Scientist: The target is a DUF433 domain-containing protein from Desulfobacterales.

Target sequence: MGIMDIKLNPINIEDYLEIQSNMMRLKGYRIGIEHIVKCYQEGFTAEQISQEFPGVSLMKIYVIIAYYLQNKKTVDKYINQQIFFAEQQMKQDDQKTPLPVVERLRTIRRQKEKVLNENTFFTG

Starting nanobody: EVQLVESGGGLVQTGDSLRLSCAASGSRFGILIMAWFRQAPGKQRELVARVTITGKITYADFAKVRFTISRDTAKQTVYLQMSSLRPEDTAVYYCAVYAFGRTYWGQGTQVTVSS

Backbone model:
């Protein structure tokens, strides 16, 4: 018999992508997907990108790129929001003194509320 | 995980130009923002200029006419071209990079502008 029963392992995005607390990160790493997406936008191949993220397989790079291409408008908006957040965090970090624990918790709560309002794109 | 190497500081005269550079190494693809800050004696550290991964540039008011920030993405290097230097520009200039959810700081390079 030349015909085989083809069973394929599904690609489940949750095995590659973690969404938590304002961040879309490569699961298991401290790498936001915006960095992989930026490299792709600048014309780097997945192979070149894989070489720049030691420990991240080529498979994971391709999955993130495919996810981006399927969700381009939403991910571009997310990236712009992460840059805005990063600008605010740099200003805060420049102060040298961390906010008191209470204010840090209040800041985290406010930011989670912003992300919840924005994250409706990711549940759609 | 990001290491920063600053260069280009020194002693110059009023009206001179300097170009500062800062090379980022380590995990190069985590960087969202590269920036220059400065701290004069007895003052708070302040932003001079920043550039984001999308190319957006922001200058402090004192810098927007006389200073130019640029980025070489292939080298992960940020530059600050300073022109028409004045004694009030005397400060330690720090490279800063936002990456991996935090800010990394260089050790600073001294710029001294004499009258």
């Amino acid at each position: 018999m030349g015909i085989m029963d083809i069973k394929l392992n599904p690609i489940n995005i949750e095995d590659y992508l973690e969404i938590q607390s304002n961040m879309m990160r490569l699961k298991g790493y401290r790498i936001g997907i915006e960095h992989i997406v930026k490299c792709y936008q600048e014309g780097f191949t997945a192979e070149q990108i894989s070489q720049e993220f030691p420990g991240v397989s080529l498979m994971k790079i391709y999955v993130i790129i495919a996810y981006y291409l399927q969700n381009k408008k939403t991910v571009d908006k997310y990236i712009n929001q992460q840059i805005f957040f990063a600008e605010q965090q740099m200003k805060q970090d420049d102060q040298k003194t961390p906010l008191p624990v209470v204010e840090r918790l209040r800041t985290i709560r406010r930011q989670k509320e912003k992300v919840l309002n924005e994250n409706t794109f990711f549940t759609g | 995980e990001v290491q920063l190497v600053e260069s280009g500081g020194g002693l110059v005269q009023t009206g001179d130009s300097l170009r500062l550079s800062c090379a980022a190494s380590g995990s190069r693809f985590g960087i969202l923002i590269m920036a220059w800050f400065r701290q004069a004696p007895g003052k708070q550290r302040e932003l001079v200029a920043r550039v984001t991964i999308t190319g957006k540039i922001t200058y402090a008011d004192f810098a927007k006419v006389r200073f130019t920030i640029s980025r070489d993405t292939a080298k992960q290097t940020v530059y600050l071209q300073m022109s028409s230097l004045r004694p009030e520009d005397t400060a330690v200039y720090y490279c800063a990079v936002y990456a991996f959810g935090r800010t990394y700081w260089g050790q600073g390079t001294q710029v001294t502008v004499s009258s």

Colleague: Nothing here is measured; all structures and effects on binding are a model's predictions.

Scientist: What happens with the nanobody mutations Leu32 to Pro and Val97 to Leu?

Colleague: They are predicted to impair binding severely. In CDR1, Leu32 rests against target Glu34, His35 and Ala86, while Val97 in CDR3 grazes target Met90. The variant has no reliable pose; proline may distort the loop.

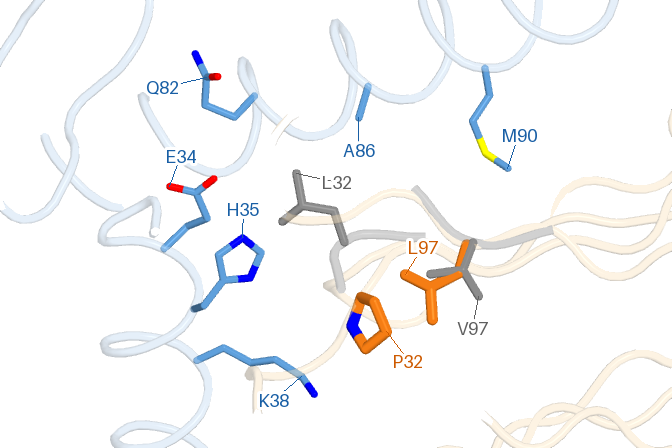
Leu32 to Pro and Val97 to Leu overlaid on the parent's pose, with old side chains gray, new ones orange and target residues, including Glu34 and Met90, blue. In every panel, a dashed line is a polar contact in that particular model; the discussion ignores those that don't recur across predictions.

Scientist: And Thr54 to Arg, Lys56 to Arg and Phe100 to Asp?

Colleague: This step is predicted to improve binding and becomes the parent. In CDR2, Thr54 hardly reaches the target, whereas Arg54 forms a salt bridge with its Asp76, hydrogen-bonds to Gln41 and Asn80, and lies against Ile79 and Ile83. Arg56 keeps the bridge to target Glu87. In CDR3, Asp100 turns a faint contact with target Arg30 into a salt bridge. Complementary charges probably help, though the pose shifts and no mutation is isolated.

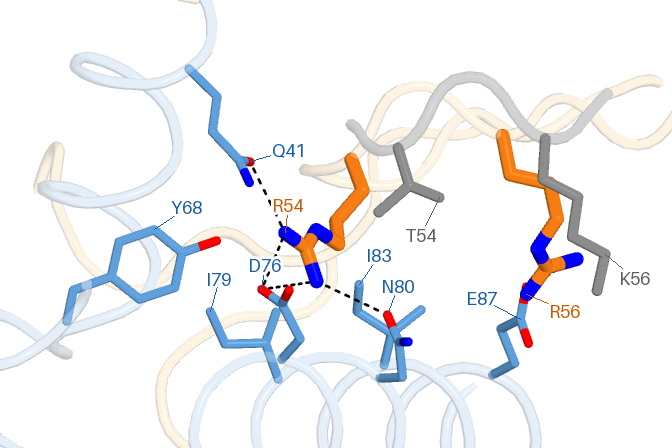
Thr54 to Arg and Lys56 to Arg, with target Asp76, Asn80 and Glu87.

Scientist: What about Leu32 to Gln, Thr52 to Leu and Ala96 to Ser?

Colleague: Predicted binding is greatly impaired, with no dependable pose. In the parent, Leu32 meets target Glu34, Gln82 and Ala86, Thr52 meets target Ile83, and Ala96 skims target Met90. Added polarity at 32 or bulk at 52 could be responsible.

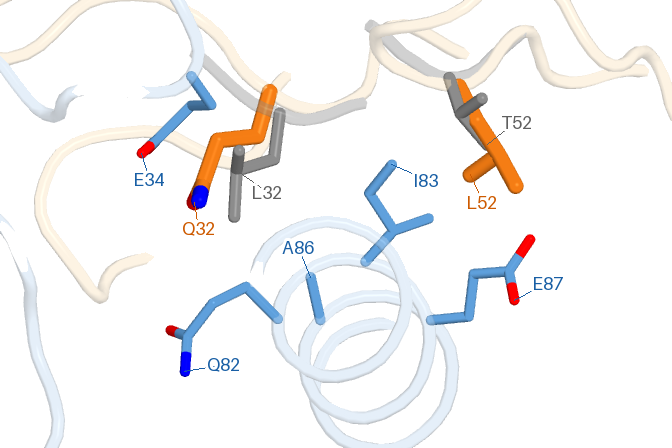
Thr52 to Leu and Leu32 to Gln on the parent's pose, near target Gln82 and Ile83.

Scientist: Ile31 to Asn, in CDR1?

Colleague: Binding is predicted to stay about the same, so the parent stays. Either side chain only brushes target His35, which may explain the tolerance.

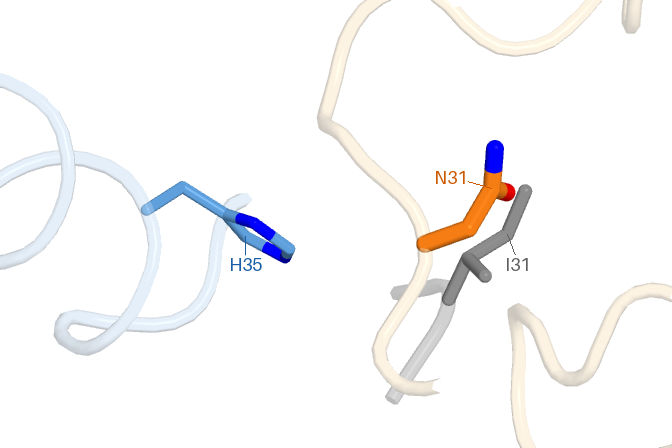
Ile31 to Asn beside target His35.

Scientist: How do Leu32 to Ser and Tyr98 to Ile fare?

Colleague: They are predicted to impair binding sharply, and the variant cannot be placed reliably. Tyr98 in CDR3 covers target Ala86, Gln89 and Met90, so shrinking both it and Leu32 plausibly strips packing from that helix.

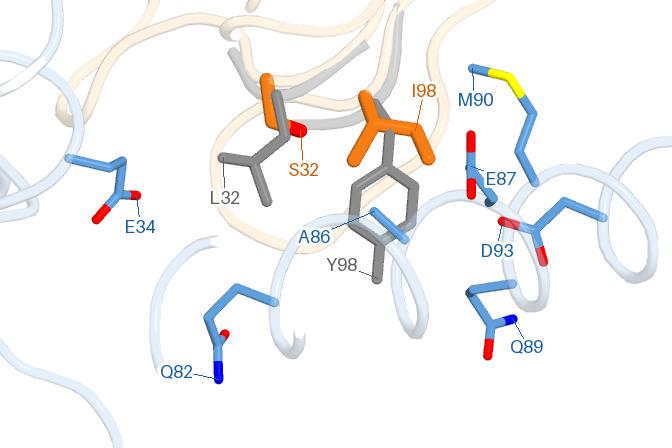
Tyr98 to Ile and Leu32 to Ser on the parent's pose, near target Ala86 and Gln89.

Scientist: Take Ile53 to Trp, Val97 to Leu and Tyr98 to Phe.

Colleague: That combination is predicted to impair binding. Positions 97 and 98 keep their contacts. In CDR2, Trp53 retains target Lys38 and Ile83 but trades His35 for Val37 and Ile79. The pose moves and binder Leu32 loses target Glu34, perhaps to accommodate the large ring.

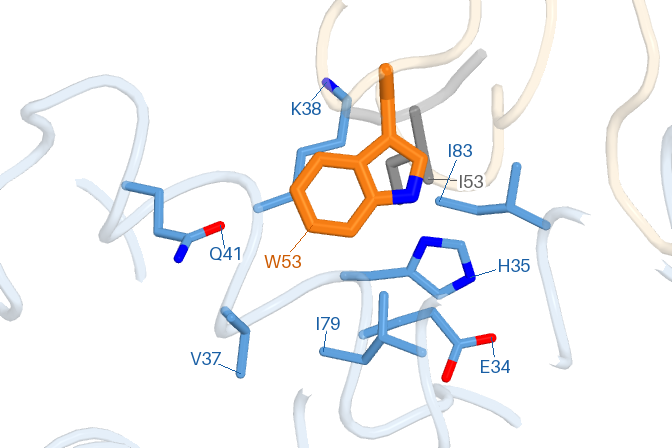
Ile53 to Trp among target Val37, Lys38, Ile79 and Ile83.

Scientist: Leu32 to Arg with Ala96 to Phe?

Colleague: A large impairment is predicted, without a credible pose. Arginine puts charge where leucine fits between target helices, and phenylalanine adds bulk near target Met90. Either could disrupt the fit.

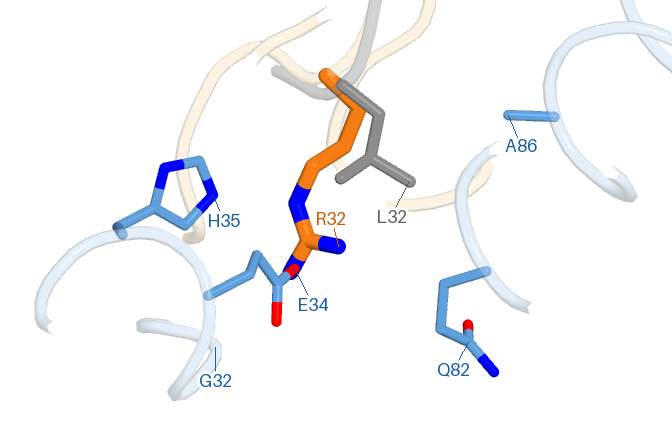
Leu32 to Arg on the parent's pose, near target Glu34, Gln82 and Ala86.

Scientist: What does Gly30 to Thr do?

Colleague: It is predicted to improve binding and is carried forward. This CDR1 glycine scarcely meets target His35. Threonine packs against that histidine and hydrogen-bonds to both it and the backbone of target Gly32. A small polar side chain seems to suit this spot, although binder Tyr98 loses target Met90.

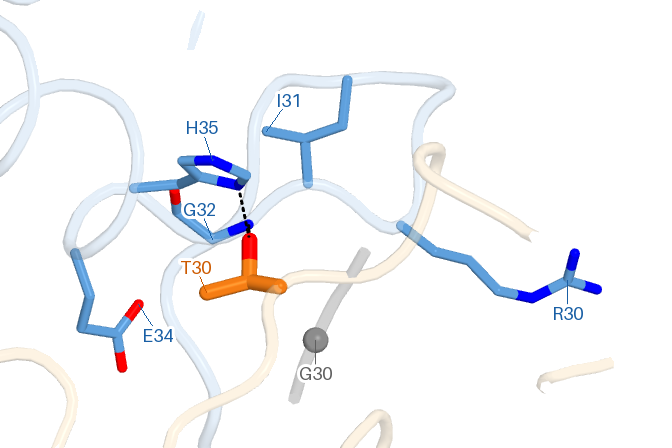
Gly30 to Thr beside target Gly32 and His35.

Scientist: And Tyr98 to Trp with Thr103 to Arg, both in CDR3?

Colleague: They are predicted to impair binding heavily. Trp98 reaches target Met90, while Arg103 gives up Met90 and swaps a hydrogen bond to target Asp93 for a salt bridge. Elsewhere, binder Thr30 loses its hydrogen bond to target His35, and binder Arg50 and Trp105 lose packing against target Glu87 and Asp94. The local gains may cost the wider fit.

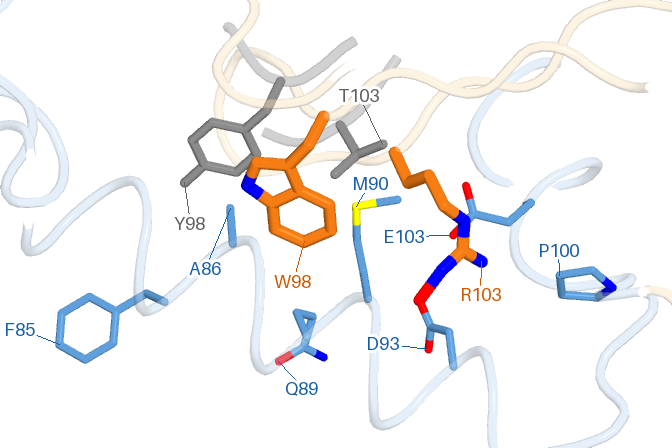
Thr103 to Arg and Tyr98 to Trp, with target Met90 and Asp93.

Scientist: Ser27 to Asn?

Colleague: Predicted binding is essentially unchanged, and the mutation is not kept. Neither residue makes lasting contact with the target from this CDR1 position.

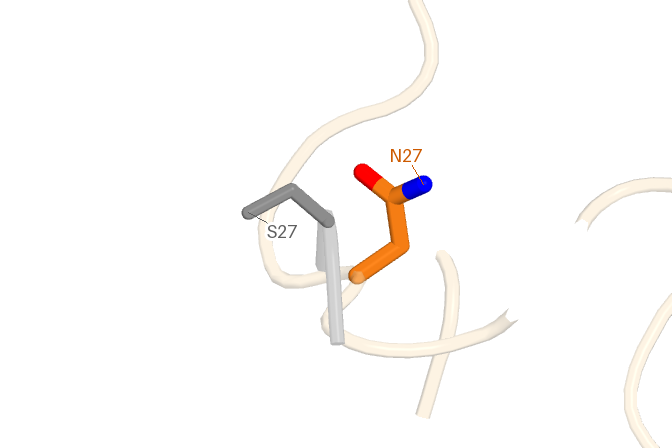
Ser27 to Asn, with the parent overlaid on the new pose and no target residue close enough to draw.

Scientist: What about Asp100 to Arg?

Colleague: It is predicted to impair binding drastically. Asp100 pairs with target Arg25 and Arg30, and the variant has no trustworthy pose. Reversing the charge probably turns attraction into repulsion.

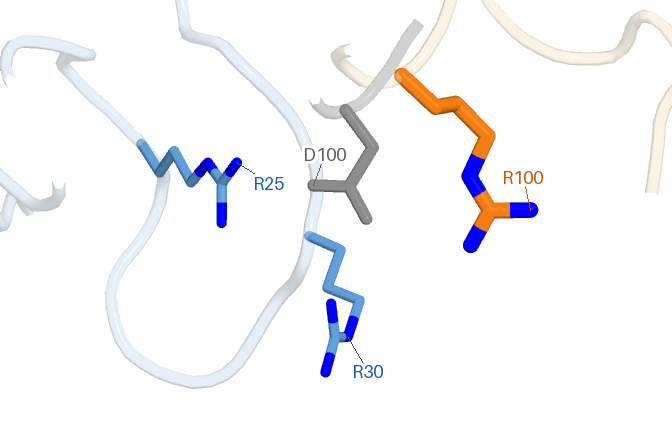
Asp100 to Arg, with target Arg25 and Arg30.

Scientist: Suppose Ser27 to Asn comes with Tyr98 to Phe.

Colleague: Binding is predicted to hold level, so the parent remains. Asn27 still has no steady partner. Phe98 keeps target Ala86 and Gln89 and adds Phe85, suggesting that the tyrosine hydroxyl is dispensable.

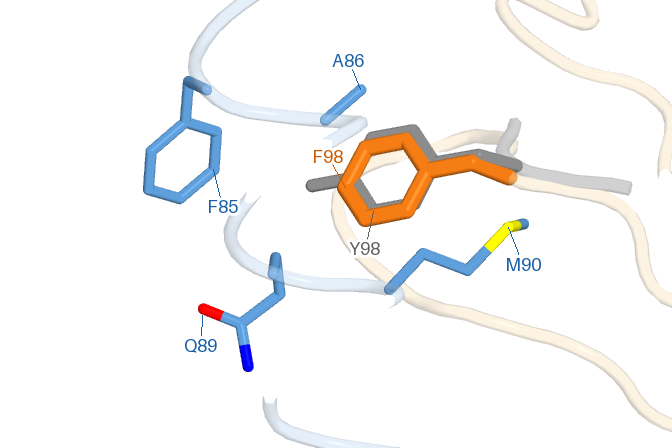
Tyr98 to Phe beside target Phe85, Ala86 and Gln89.

Scientist: Thr30 to Lys and Leu32 to Phe?

Colleague: Together they are predicted to impair binding severely, leaving the pose uncertain. Lysine may not reproduce threonine's hydrogen bonds to target Gly32 and His35, and phenylalanine, though hydrophobic, may not fit leucine's space.

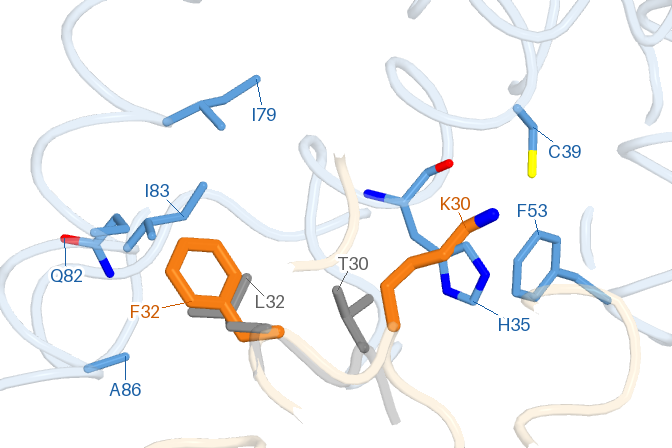
Thr30 to Lys and Leu32 to Phe on the parent's pose, near target His35 and Gln82.

Scientist: How about Arg28 to Val, Ile53 to Trp and Arg56 to Tyr?

Colleague: Predicted binding is strongly impaired. In CDR1, Val28 loses faint contacts with target Arg30 and Ile31. Trp53 gains target Ile79 but loses Glu34 and a backbone hydrogen bond to Lys38, and Tyr56 forfeits the bridge to target Glu87. The pose shifts, as it does in the other tryptophan-53 variant, but the causes cannot be separated.

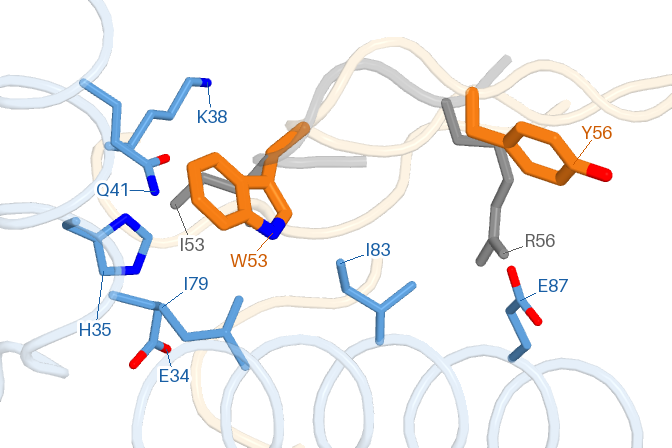
Ile53 to Trp and Arg56 to Tyr, with target Lys38, Ile79 and Glu87.

Scientist: And Arg28 to Ile with Tyr98 to Phe?

Colleague: This pair is predicted to improve binding and becomes the parent. Ile28 only grazes target His35, while Phe98 adds target Phe85 and Met90 to Ala86 and Gln89. Broader hydrophobic packing may help, but Phe98 is neutral alongside Asn27, so position 28 probably matters in a way its contacts don't explain.

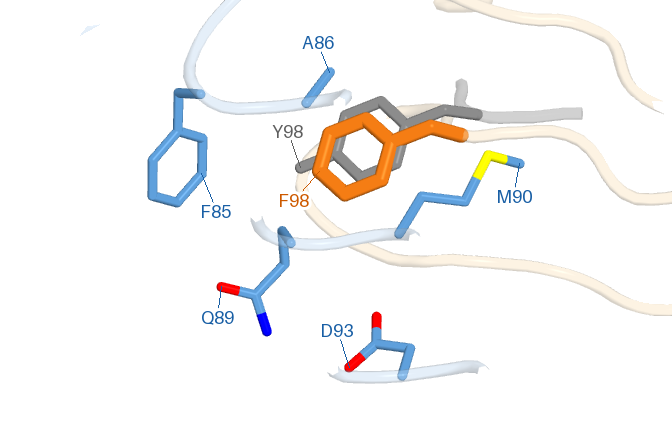
Tyr98 to Phe among target Phe85, Ala86, Gln89 and Met90.

Scientist: Phe29 to Leu and Arg54 to Thr?

Colleague: This step is predicted to impair binding. In CDR1, Phe29 lies against target Ile31 and Phe53, with its backbone hydrogen-bonded to Gly32 and His35; Leu29 meets only target Arg30. Thr54 keeps target Ile83 but loses arginine's polar network. Both losses plausibly contribute.

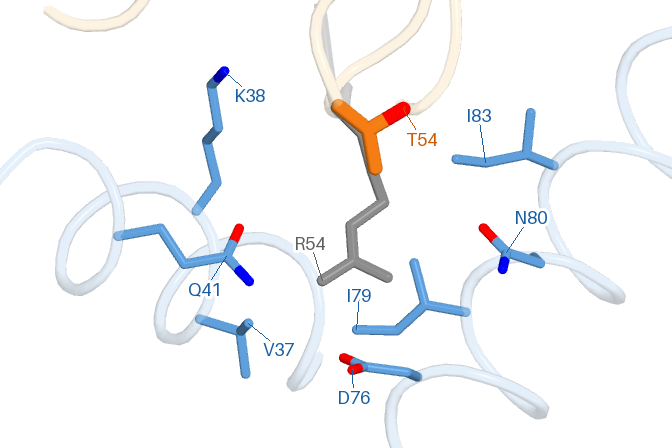
Arg54 to Thr, with target Gln41, Asp76, Asn80 and Ile83.

Scientist: What of Ile28 to Val and Ala35 to Arg, in CDR1?

Colleague: They are predicted to impair binding greatly. Val28 meets target Ile31. Where alanine only skims target Met90, Arg35 packs against it and bridges to Asp94. However, the pose moves, binder Arg45 loses its own bridge to that aspartate, and binder Arg54 loses target Gln41. The new arginine may compete for an occupied partner.

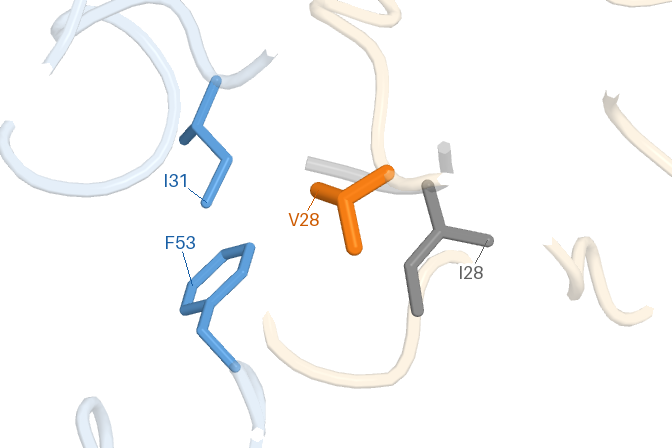
Ile28 to Val near target Ile31 and Phe53.

Scientist: Leu32 to Arg, Arg54 to Ile and Thr103 to Ser?

Colleague: A major impairment is predicted, with no convincing pose. Arg32 puts charge into leucine's packing site, Ile54 cannot bridge to target Asp76, and Ser103 offers less surface to target Met90. Any of these could contribute.

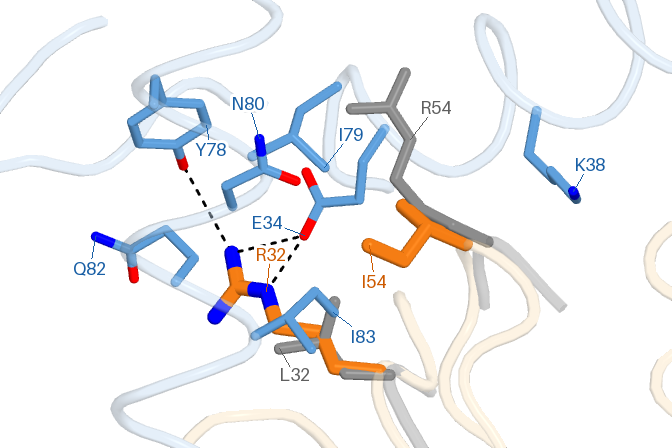
Arg54 to Ile and Leu32 to Arg, with target Glu34, Ile79 and Ile83.

Scientist: Which design is best overall?

Colleague: The one carrying Ile28, Thr30, Arg54, Arg56, Phe98 and Asp100. It is predicted to bind far better than the start, with a confidently modelled interface.

Its sequence: EVQLVESGGGLVQTGDSLRLSCAASGSIFTILIMAWFRQAPGKQRELVARVTIRGRITYADFAKVRFTISRDTAKQTVYLQMSSLRPEDTAVYYCAVFADGRTYWGQGTQVTVSS

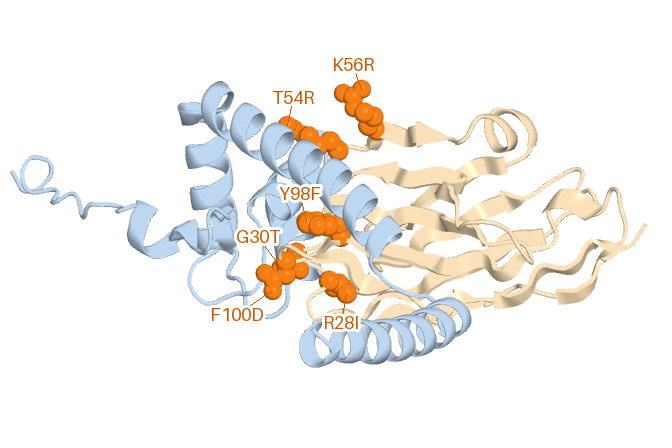
The final complex, with the target pale blue, the binder pale orange and side chains that differ from the start as orange spheres.

Scientist: So what does this target want from a binder?

Colleague: The predictions favor close hydrophobic packing flanked by matched charges. On the binder, that means Leu32, Ile33, Ile53 and Phe98 against the target's helices, Phe29 against its loops, and a small polar threonine at 30, which ends up against target Arg30. Binder Asp100 suits target Arg25 and Arg30, while binder Arg54, Arg50 and Arg45 pair with target Asp76, Glu87 and Asp94, respectively. Binder positions 27 and 31 tolerate asparagine.

The predictions disfavor a positive charge at 100. They also argue against replacing Leu32, placing tryptophan at 53 or 98, or adding arginine at 35 or 103, although those mutations appear only in combinations. A new contact seems worthwhile mainly when the surrounding ones survive.